# Substitutions in a minibinder for TsaB

The target is TsaB from Hellea sp., the type 1 dimerization subunit of the tRNA (adenosine(37)-N6)-threonylcarbamoyltransferase complex.

Target sequence: MFILGIDTTGDHCSAAIVNPEKTIAYNSEKIGRGHSERLPSMIAELIQGAGICIDDIKKISVCKGPGSFTGLRASLAFACGLALPNKLPVVGITSLRLWAHQVDPKGKKKIISVSDVRRGEFCWSAFFMGSELHPPITETAEAAKNSFINLKHDLLLQDQFVDVRIMARMSINLSPIEHPAKPLYSRAPDAKVSKSFMTQ

Starting binder: EDFEERKEKLADAIFDFFEEGLEEIKNSDGNKEDVRQIIQIFLELFDMLENAESDEELKEAMEKFMENKKAFEEAYEYEEEE

Structure prediction before any mutation:
Amino acid sequence: MFILGIDTTGDHCSAAIVNPEKTIAYNSEKIGRGHSERLPSMIAELIQGAGICIDDIKKISVCKGPGSFTGLRASLAFACGLALPNKLPVVGITSLRLWAHQVDPKGKKKIISVSDVRRGEFCWSAFFMGSELHPPITETAEAAKNSFINLKHDLLLQDQFVDVRIMARMSINLSPIEHPAKPLYSRAPDAKVSKSFMTQ
Amino acid sequence: EDFEERKEKLADAIFDFFEEGLEEIKNSDGNKEDVRQIIQIFLELFDMLENAESDEELKEAMEKFMENKKAFEEAYEYEEEE
Repeated sequence: MFILGIDTTGDHCSAAIVNPEKTIAYNSEKIGRGHSERLPSMIAELIQGAGICIDDIKKISVCKGPGSFTGLRASLAFACGLALPNKLPVVGITSLRLWAHQVDPKGKKKIISVSDVRRGEFCWSAFFMGSELHPPITETAEAAKNSFINLKHDLLLQDQFVDVRIMARMSINLSPIEHPAKPLYSRAPDAKVSKSFMTQ
Repeated sequence: EDFEERKEKLADAIFDFFEEGLEEIKNSDGNKEDVRQIIQIFLELFDMLENAESDEELKEAMEKFMENKKAFEEAYEYEEEE
């Protein structure tokens, strides 16, 4: 069983092929512009180097944010499109959950994961015993810091690296129904792009 | 609205349309080449949007999106009406 992990939420374009036992192939490149264009070629190189074919991939794992707004949408779109011909399950994991798991895979610590989502706001959640203690909360940095003071925790993580090897292995036991491959909205999205914007 | 907010709104619109497009391909038993083409189109749109640094470039990305949206809708219109 081969799992493909993909991430473009941060400064890197990263992909990995894993099985339950080990990492089969991995690449992570720090990119300036155009990291969406790199995704197809990077993944093709990983598959070829692993000596497998695309049909050997049985699950896809993707980071759904918080992170780069356009970047995360590019990797989600690519993952969902790649999955379509063979109807592969696609698991979306939040950056917040992944960061906590990366440092505490056994879930022994109470961890706050925080992302700076700009405009003076933080998006955050807390984790213990492998569980997300509440849905992600977006609020002002001041309000979030007050919440951190009042919430007992062992570790606070902010804006960490996404390791797609760990993410892909983590996804083995995750349901795409419980963890859909859709963007994590740190703010309520607008309903539609306005007509005036579209006709200018 | 600041420039970054306008980029985010367009990115959401592009992604929402991409999800609709995948659902249409799924429902029509679209082939692997149709999937490759739509993936390439949307990756190009996201790169145009990510690289946009001016109102003119953002408008260009929007116009390209609208062109691709219209072309896709015309290609799959008959399957919805059958």

All structures and binding effects described here are computed predictions, not laboratory measurements.

## Asp47 to Asn

What does removing the charge from binder Asp47 do?

Predicted affinity stays about level with the starting design, which remains the reference. Asp47 hydrogen-bonds to target Ser36 and the nearby backbone, but lies close to the negative target Glu37. Asn only grazes these residues, so lost bonds may offset relief from repulsion.

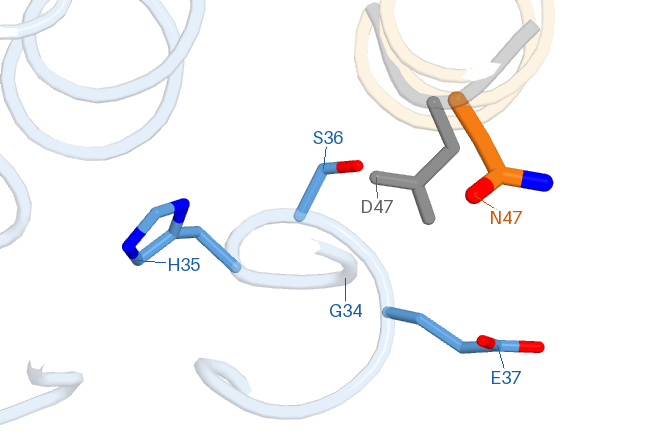
Asp47 to Asn, with the old side chain gray, the new one orange, and target Gly34, His35, Ser36 and Glu37 blue. The close-ups each come from a single predicted structure, whose polar contacts are dashed; the text follows the consensus of the predictions, so the two can differ.

## Glu1 to Arg, Lys9 to Leu, Phe15 to Tyr, Glu53 to Arg

How does this more positive variant compare?

It scores about the same as the reference and is set aside. Tyr15 keeps Phe's contacts with target Arg73, Leu76, Ala77 and Pro183. Leu9 reaches target Phe197, while Arg53 brings a like charge near target Arg33, so gains and losses may cancel.

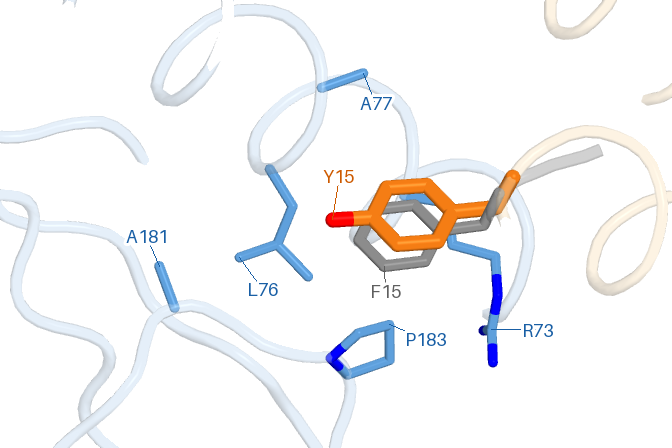
Phe15 to Tyr beside target Arg73, Leu76, Ala77 and Pro183.

## Asp12 to Glu

Does a longer acidic side chain matter here?

Computed binding is essentially unchanged, and Asp12 stays. Both acids rest against target Phe69 and form a salt bridge with target Arg73, suggesting that either length fits.

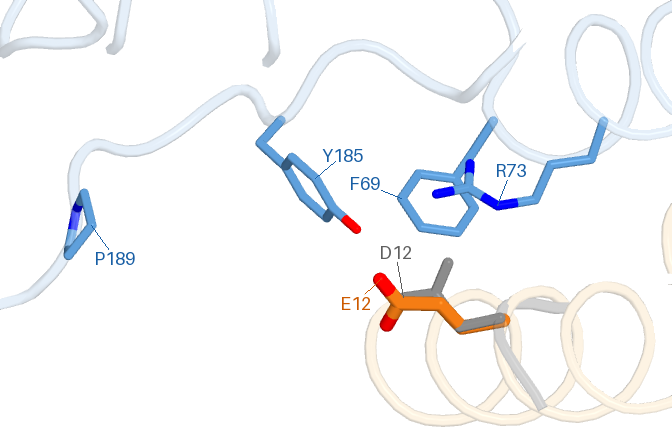
Asp12 to Glu near target Phe69 and Arg73.

## Glu8 to Asp, Ile25 to Glu, Ile39 to Lys

What follows from shortening an acid and replacing two isoleucines with charged residues?

Predicted affinity falls sharply, and the model cannot place the binder reliably. In the reference, Ile25 meets target Leu84, Ile39 covers target Phe78 and Gly81, and Glu8 pairs with target Arg118 and Arg119. Burying charge against a nonpolar surface is a plausible cause, though the shorter acid may contribute.

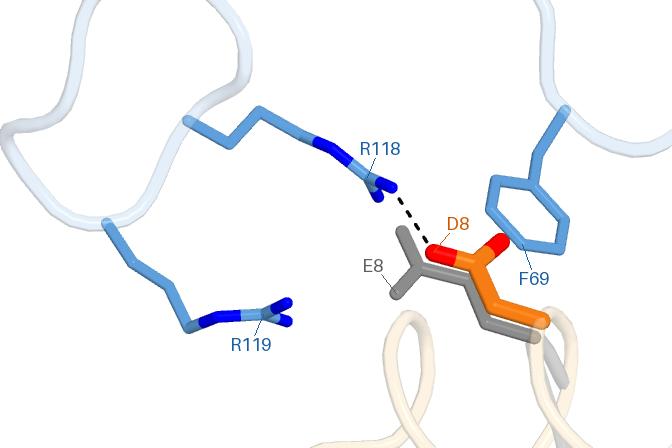
Glu8 to Asp with target Phe69, Arg118 and Arg119.

## Glu5 to Lys, Leu22 to Phe, Leu43 to Tyr, Lys59 to Gly

How do two new rings fare alongside a charge reversal and a glycine?

The variant scores far below the reference, with no dependable bound arrangement. Leu22 normally lies against target Cys80 and Gly81, and Leu43 against target Pro40, Ala74 and Phe78. Rings may crowd these sites, and Gly59 could loosen its helix.

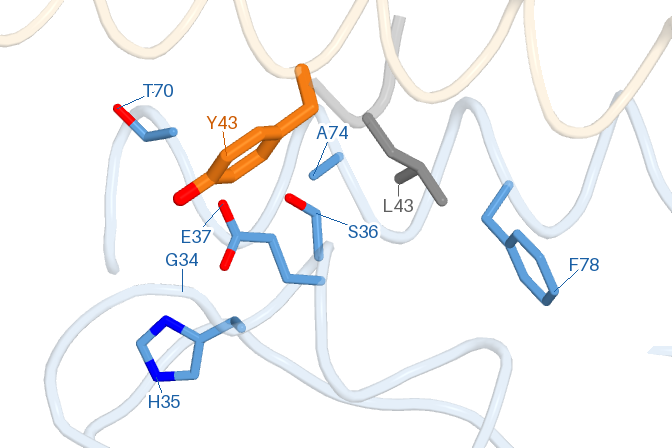
Leu43 to Tyr near target Ser36, Ala74 and Phe78.

## Val35 to Ile

What difference does one extra carbon make?

The modelled interface improves, and this variant becomes the reference. On the binder's second helix, Ile35 keeps valine's contacts with target Gly81 and Pro85 and also reaches target Leu84. Fuller coverage of this nonpolar patch probably explains the gain.

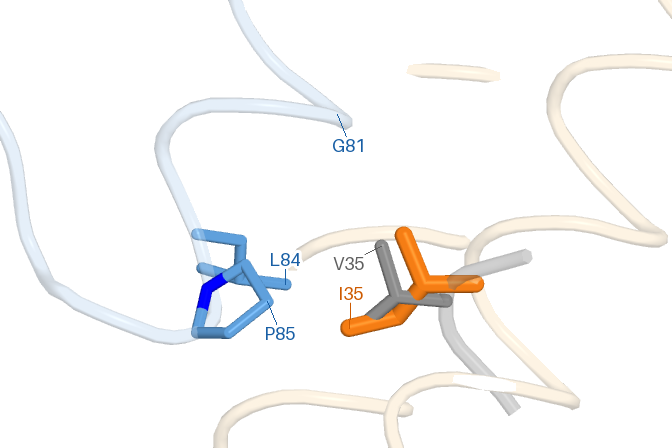
Val35 to Ile against target Gly81, Leu84 and Pro85.

## Phe46 to Leu, Asp47 to Asn, Asn51 to Phe

What happens when the second helix changes near its end?

Computed binding goes up, and all three substitutions carry forward. Leu46 retains contact with target Arg73 and Ala74, while binder Phe42 now meets target Arg73 and Ala77. Phe51 trades a hydrogen bond to the backbone of target Gly34 for packing against that residue and target Arg33. Asn47 loses much of Asp's hydrogen bonding, along with its repulsion from target Glu37. Asn47 alone was neutral earlier, so repacking may be responsible, but no single substitution can be credited.

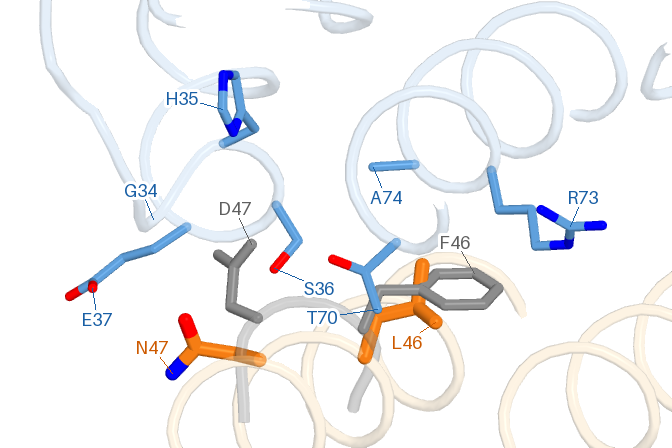
Asp47 to Asn and Phe46 to Leu with target Ser36, Glu37, Arg73 and Ala74.

## Phe15 to Gly, Leu46 to Arg, Leu49 to Phe

How does the binder respond to replacing these three hydrophobic residues?

By the model, it is far less likely to bind, and its position becomes uncertain. Gly15 removes the ring that lies across target Arg73, Leu76, Ala77 and Pro183, while Arg46 puts positive charge at a site facing that same arginine. Either could be costly. Leu49 only brushes target Thr70 in the reference, leaving Phe49's role unclear.

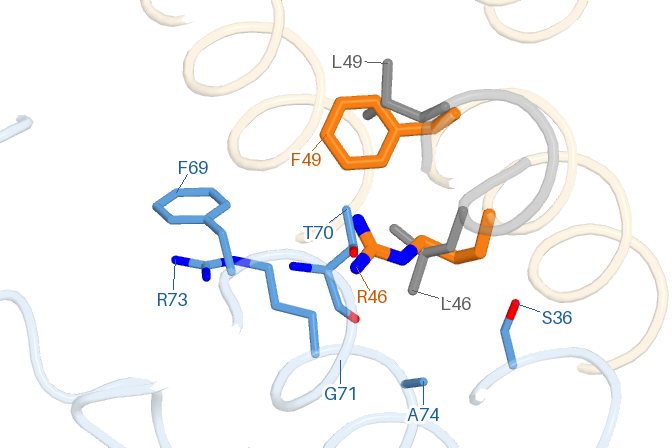
Leu46 to Arg and Leu49 to Phe, overlaid on the reference pose near target Phe69, Thr70 and Arg73.

## Glu8 to Phe, Phe42 to Tyr, Phe51 to Gln

What comes of redistributing aromatic and polar groups?

The modelled interface deteriorates greatly. Phe8 still touches target Phe69 but forfeits the salt bridge to target Arg119, and Gln51 largely loses Phe's packing against target Arg33 and Gly34. These losses may outweigh Tyr42's new hydrogen bond to the backbone of target Arg73.

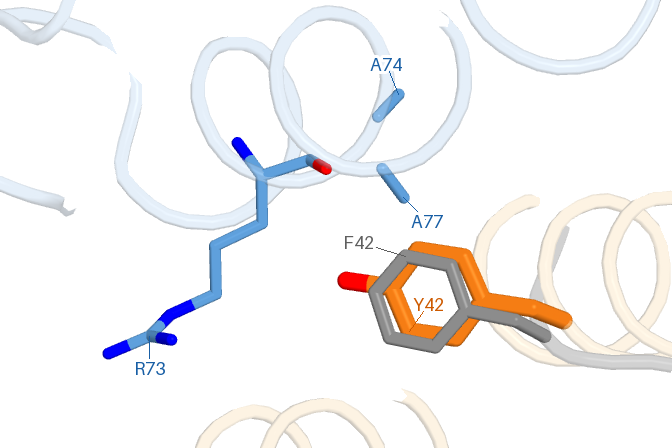
Phe42 to Tyr beside target Arg73, Ala74 and Ala77.

## Glu50 to Asp

Does shortening this acid change the prediction?

Predicted affinity holds about steady, so Glu50 stays. Asp keeps the contact with target Arg33 and the hydrogen bond to the backbone of target Gly34, and also bonds to target Thr70. An added hydrogen bond need not bring a net gain.

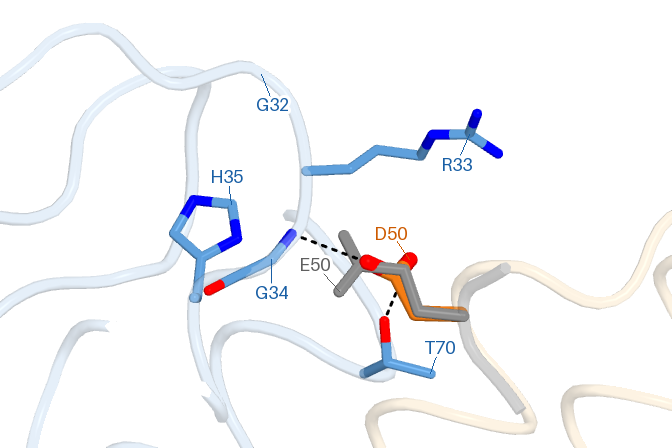
Glu50 to Asp with target Arg33, Gly34 and Thr70.

## Glu5 to Asp, Leu22 to Phe, Leu43 to Val

What if side-chain sizes change while charges stay fixed?

Computed binding goes down steeply. Asp5 preserves the salt bridge to target Arg119, and Phe22 adds contact with target Leu84. Val43, however, loses leucine's contacts with target Pro40 and Ala74 and scarcely reaches target Ser36. An underfilled site is a likely cause, although Phe22 also appeared in an earlier poor variant and may share the blame.

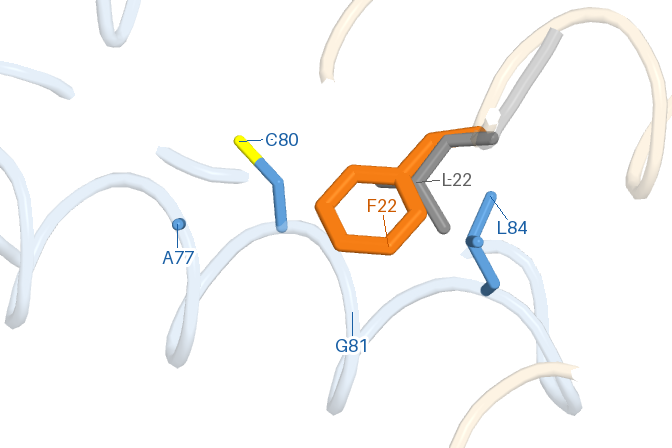
Leu22 to Phe against target Cys80, Gly81 and Leu84.

## Phe15 to Tyr, Lys26 to Asp, Lys32 to Arg, Glu80 to Pro

Where does replacing two lysines, with a new tyrosine and proline, leave the design?

It scores above the reference and takes its place. Asp26 stays against target Leu84 and gains a salt bridge to target Lys87. Arg32 stays against target Pro85 and restores a salt bridge to target Asp55 seen in the starting design. Tyr15 keeps Phe's contacts and Pro80 has no lasting ones, so charge pairing is the likeliest explanation.

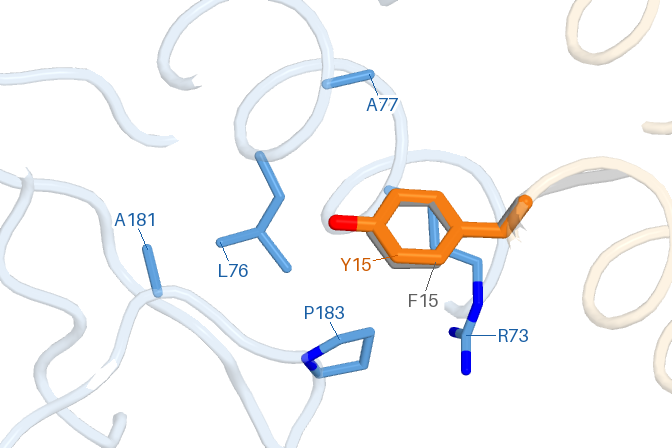
Phe15 to Tyr among target Arg73, Leu76, Ala77 and Pro183.

## Glu5 to Gln, Leu22 to Pro, Arg32 to Trp, Leu43 to Phe

What is the combined effect of an amide, a proline and two aromatics?

Predicted affinity falls a long way, and no trustworthy complex emerges. Proline may disrupt the first helix where it meets target Cys80 and Gly81. Trp32 cannot form arginine's salt bridge to target Asp55, and Phe43 may fit poorly between target Ser36, Pro40 and Ala74.

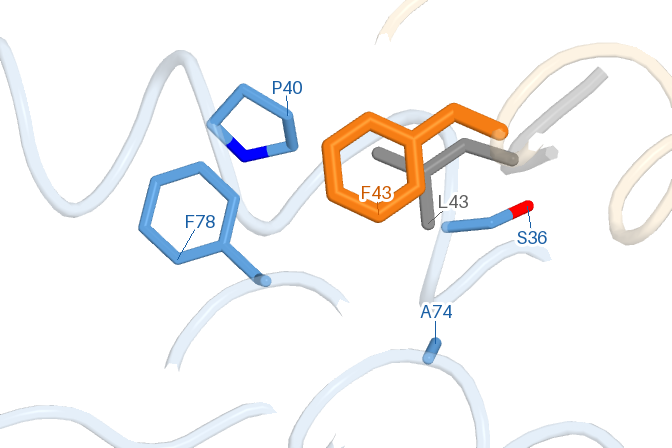
Leu43 to Phe with target Ser36, Pro40, Ala74 and Phe78.

## Glu20 to Lys, Asn31 to Thr, Glu63 to Lys

Do two charge reversals and a loop substitution register?

Computed binding hardly moves, and the reference stands. None of these positions makes lasting contact with the target before or after, which probably explains their tolerance.

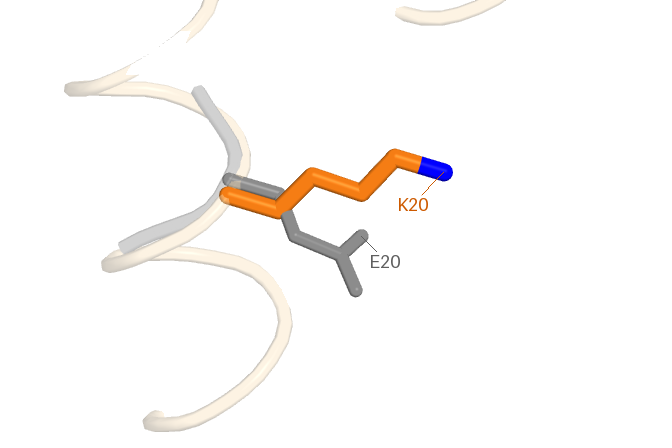
Glu20 to Lys, with no target residue near enough to draw.

## Gln40 to Met, Phe42 to Thr, Glu44 to Gln

How does changing the middle of the second helix play out?

Predicted affinity rises, making this variant the reference. Met40 reaches target Pro40, where Gln made no stable contact. Thr42 largely gives up the ring's contacts with target Arg73 and Ala77, and position 44 remains unengaged. Elsewhere, binder Phe18 meets target Cys80 and binder Leu49 meets target Thr70, while backbone hydrogen bonds involving target Ser36 disappear. The new nonpolar contacts may together outweigh the losses.

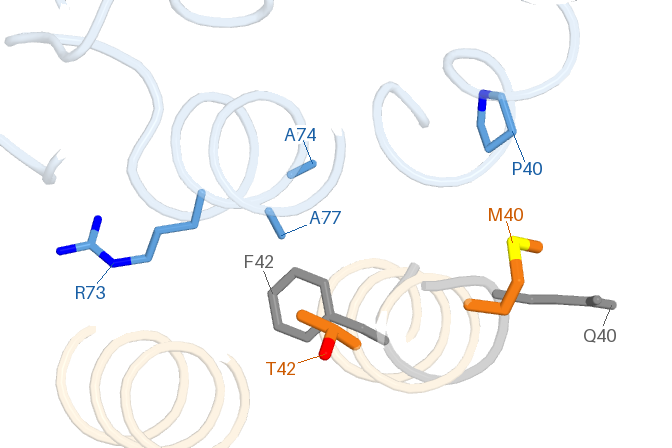
Phe42 to Thr and Gln40 to Met near target Pro40, Arg73 and Ala77.

## Asn47 to Glu, Leu49 to Ala, Glu50 to Pro

What results from three substitutions within one helical turn?

The modelled interface deteriorates severely. Glu47 gains hydrogen bonds to target Gly34 and Ser36, but Ala49 loses target Thr70, and Pro50 loses target Arg33 and Gly34. Binder Glu53's salt bridge to target Arg33 also goes. Proline may distort the helix end, weakening several neighboring contacts at once.

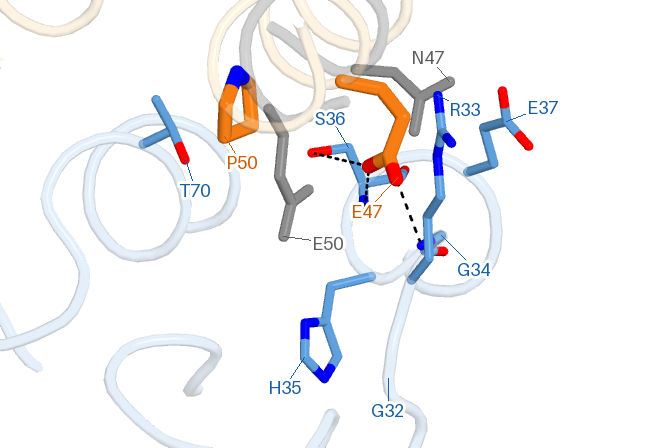
Asn47 to Glu and Glu50 to Pro with target Arg33, Gly34, Ser36 and Thr70.

## Ile25 to Leu, Ile39 to Thr, Glu53 to Asp

How do uncharged replacements for these isoleucines fare with a shorter acid?

The variant scores about level with the reference and is not adopted. Position 25 has no stable target contact either way, and Asp53 keeps the salt bridge to target Arg33. Thr39 retains target Gly81 but loses target Phe78, which binder Leu43 picks up, perhaps compensating.

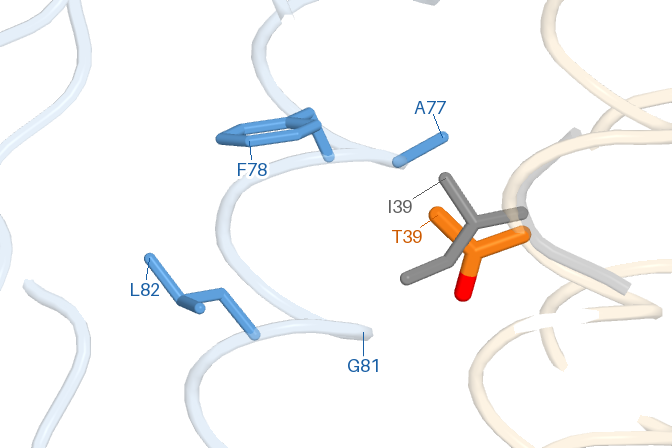
Ile39 to Thr beside target Phe78 and Gly81.

## What the predictions favor against TsaB

The best design is the reference established by Gln40 to Met, Phe42 to Thr and Glu44 to Gln. It also inherits Tyr15, Asp26, Arg32, Ile35, Leu46, Asn47, Phe51 and Pro80. It scores far above the start, with a confidently predicted interface.

Final binder: EDFEERKEKLADAIYDFFEEGLEEIDNSDGNREDIRQIIMITLQLLNMLEFAESDEELKEAMEKFMENKKAFEEAYEYEPEE

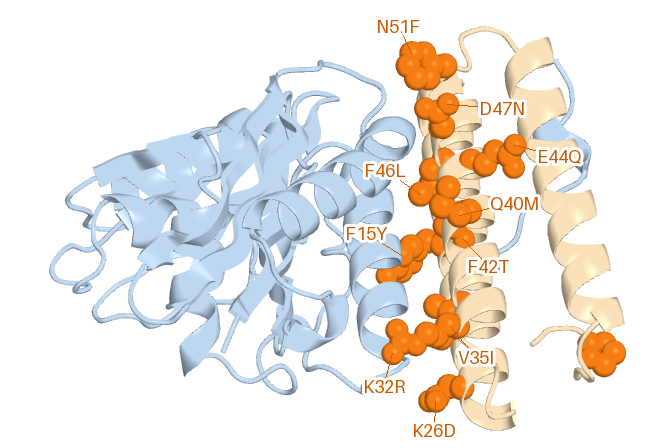
The final complex, with the target pale blue, the binder pale orange and side chains changed from the start as orange spheres.

The predictions favor a hydrophobic face on two binder helices, covering the target from Phe69 to Pro85. Binder Phe18, Leu22, Leu43, Leu46 and Leu49 form much of it, with either Phe or Tyr at position 15 and Ile or Thr at 39. Ile35 is the only gain traced to a single substitution. Met40 and Phe51 extend the face toward target Pro40 and Arg33, though each arrives in a group.

Around this face, the model favors complementary charges. Binder Glu8 pairs with target Arg119, an acid at 12 with target Arg73, Glu19 with target Lys182, Asp26 with target Lys87, an acid at 53 with target Arg33, and Arg32 with target Asp55.

The large predicted losses all come from combined substitutions, so the warnings are inferences. In the binder, avoid positive charge at 39 or 46, proline within the contacting helices, removal of the ring at 15, and replacement of Glu8, Leu22 or Leu43. Extra hydrogen bonds appear to be poor compensation for lost packing and charge pairing.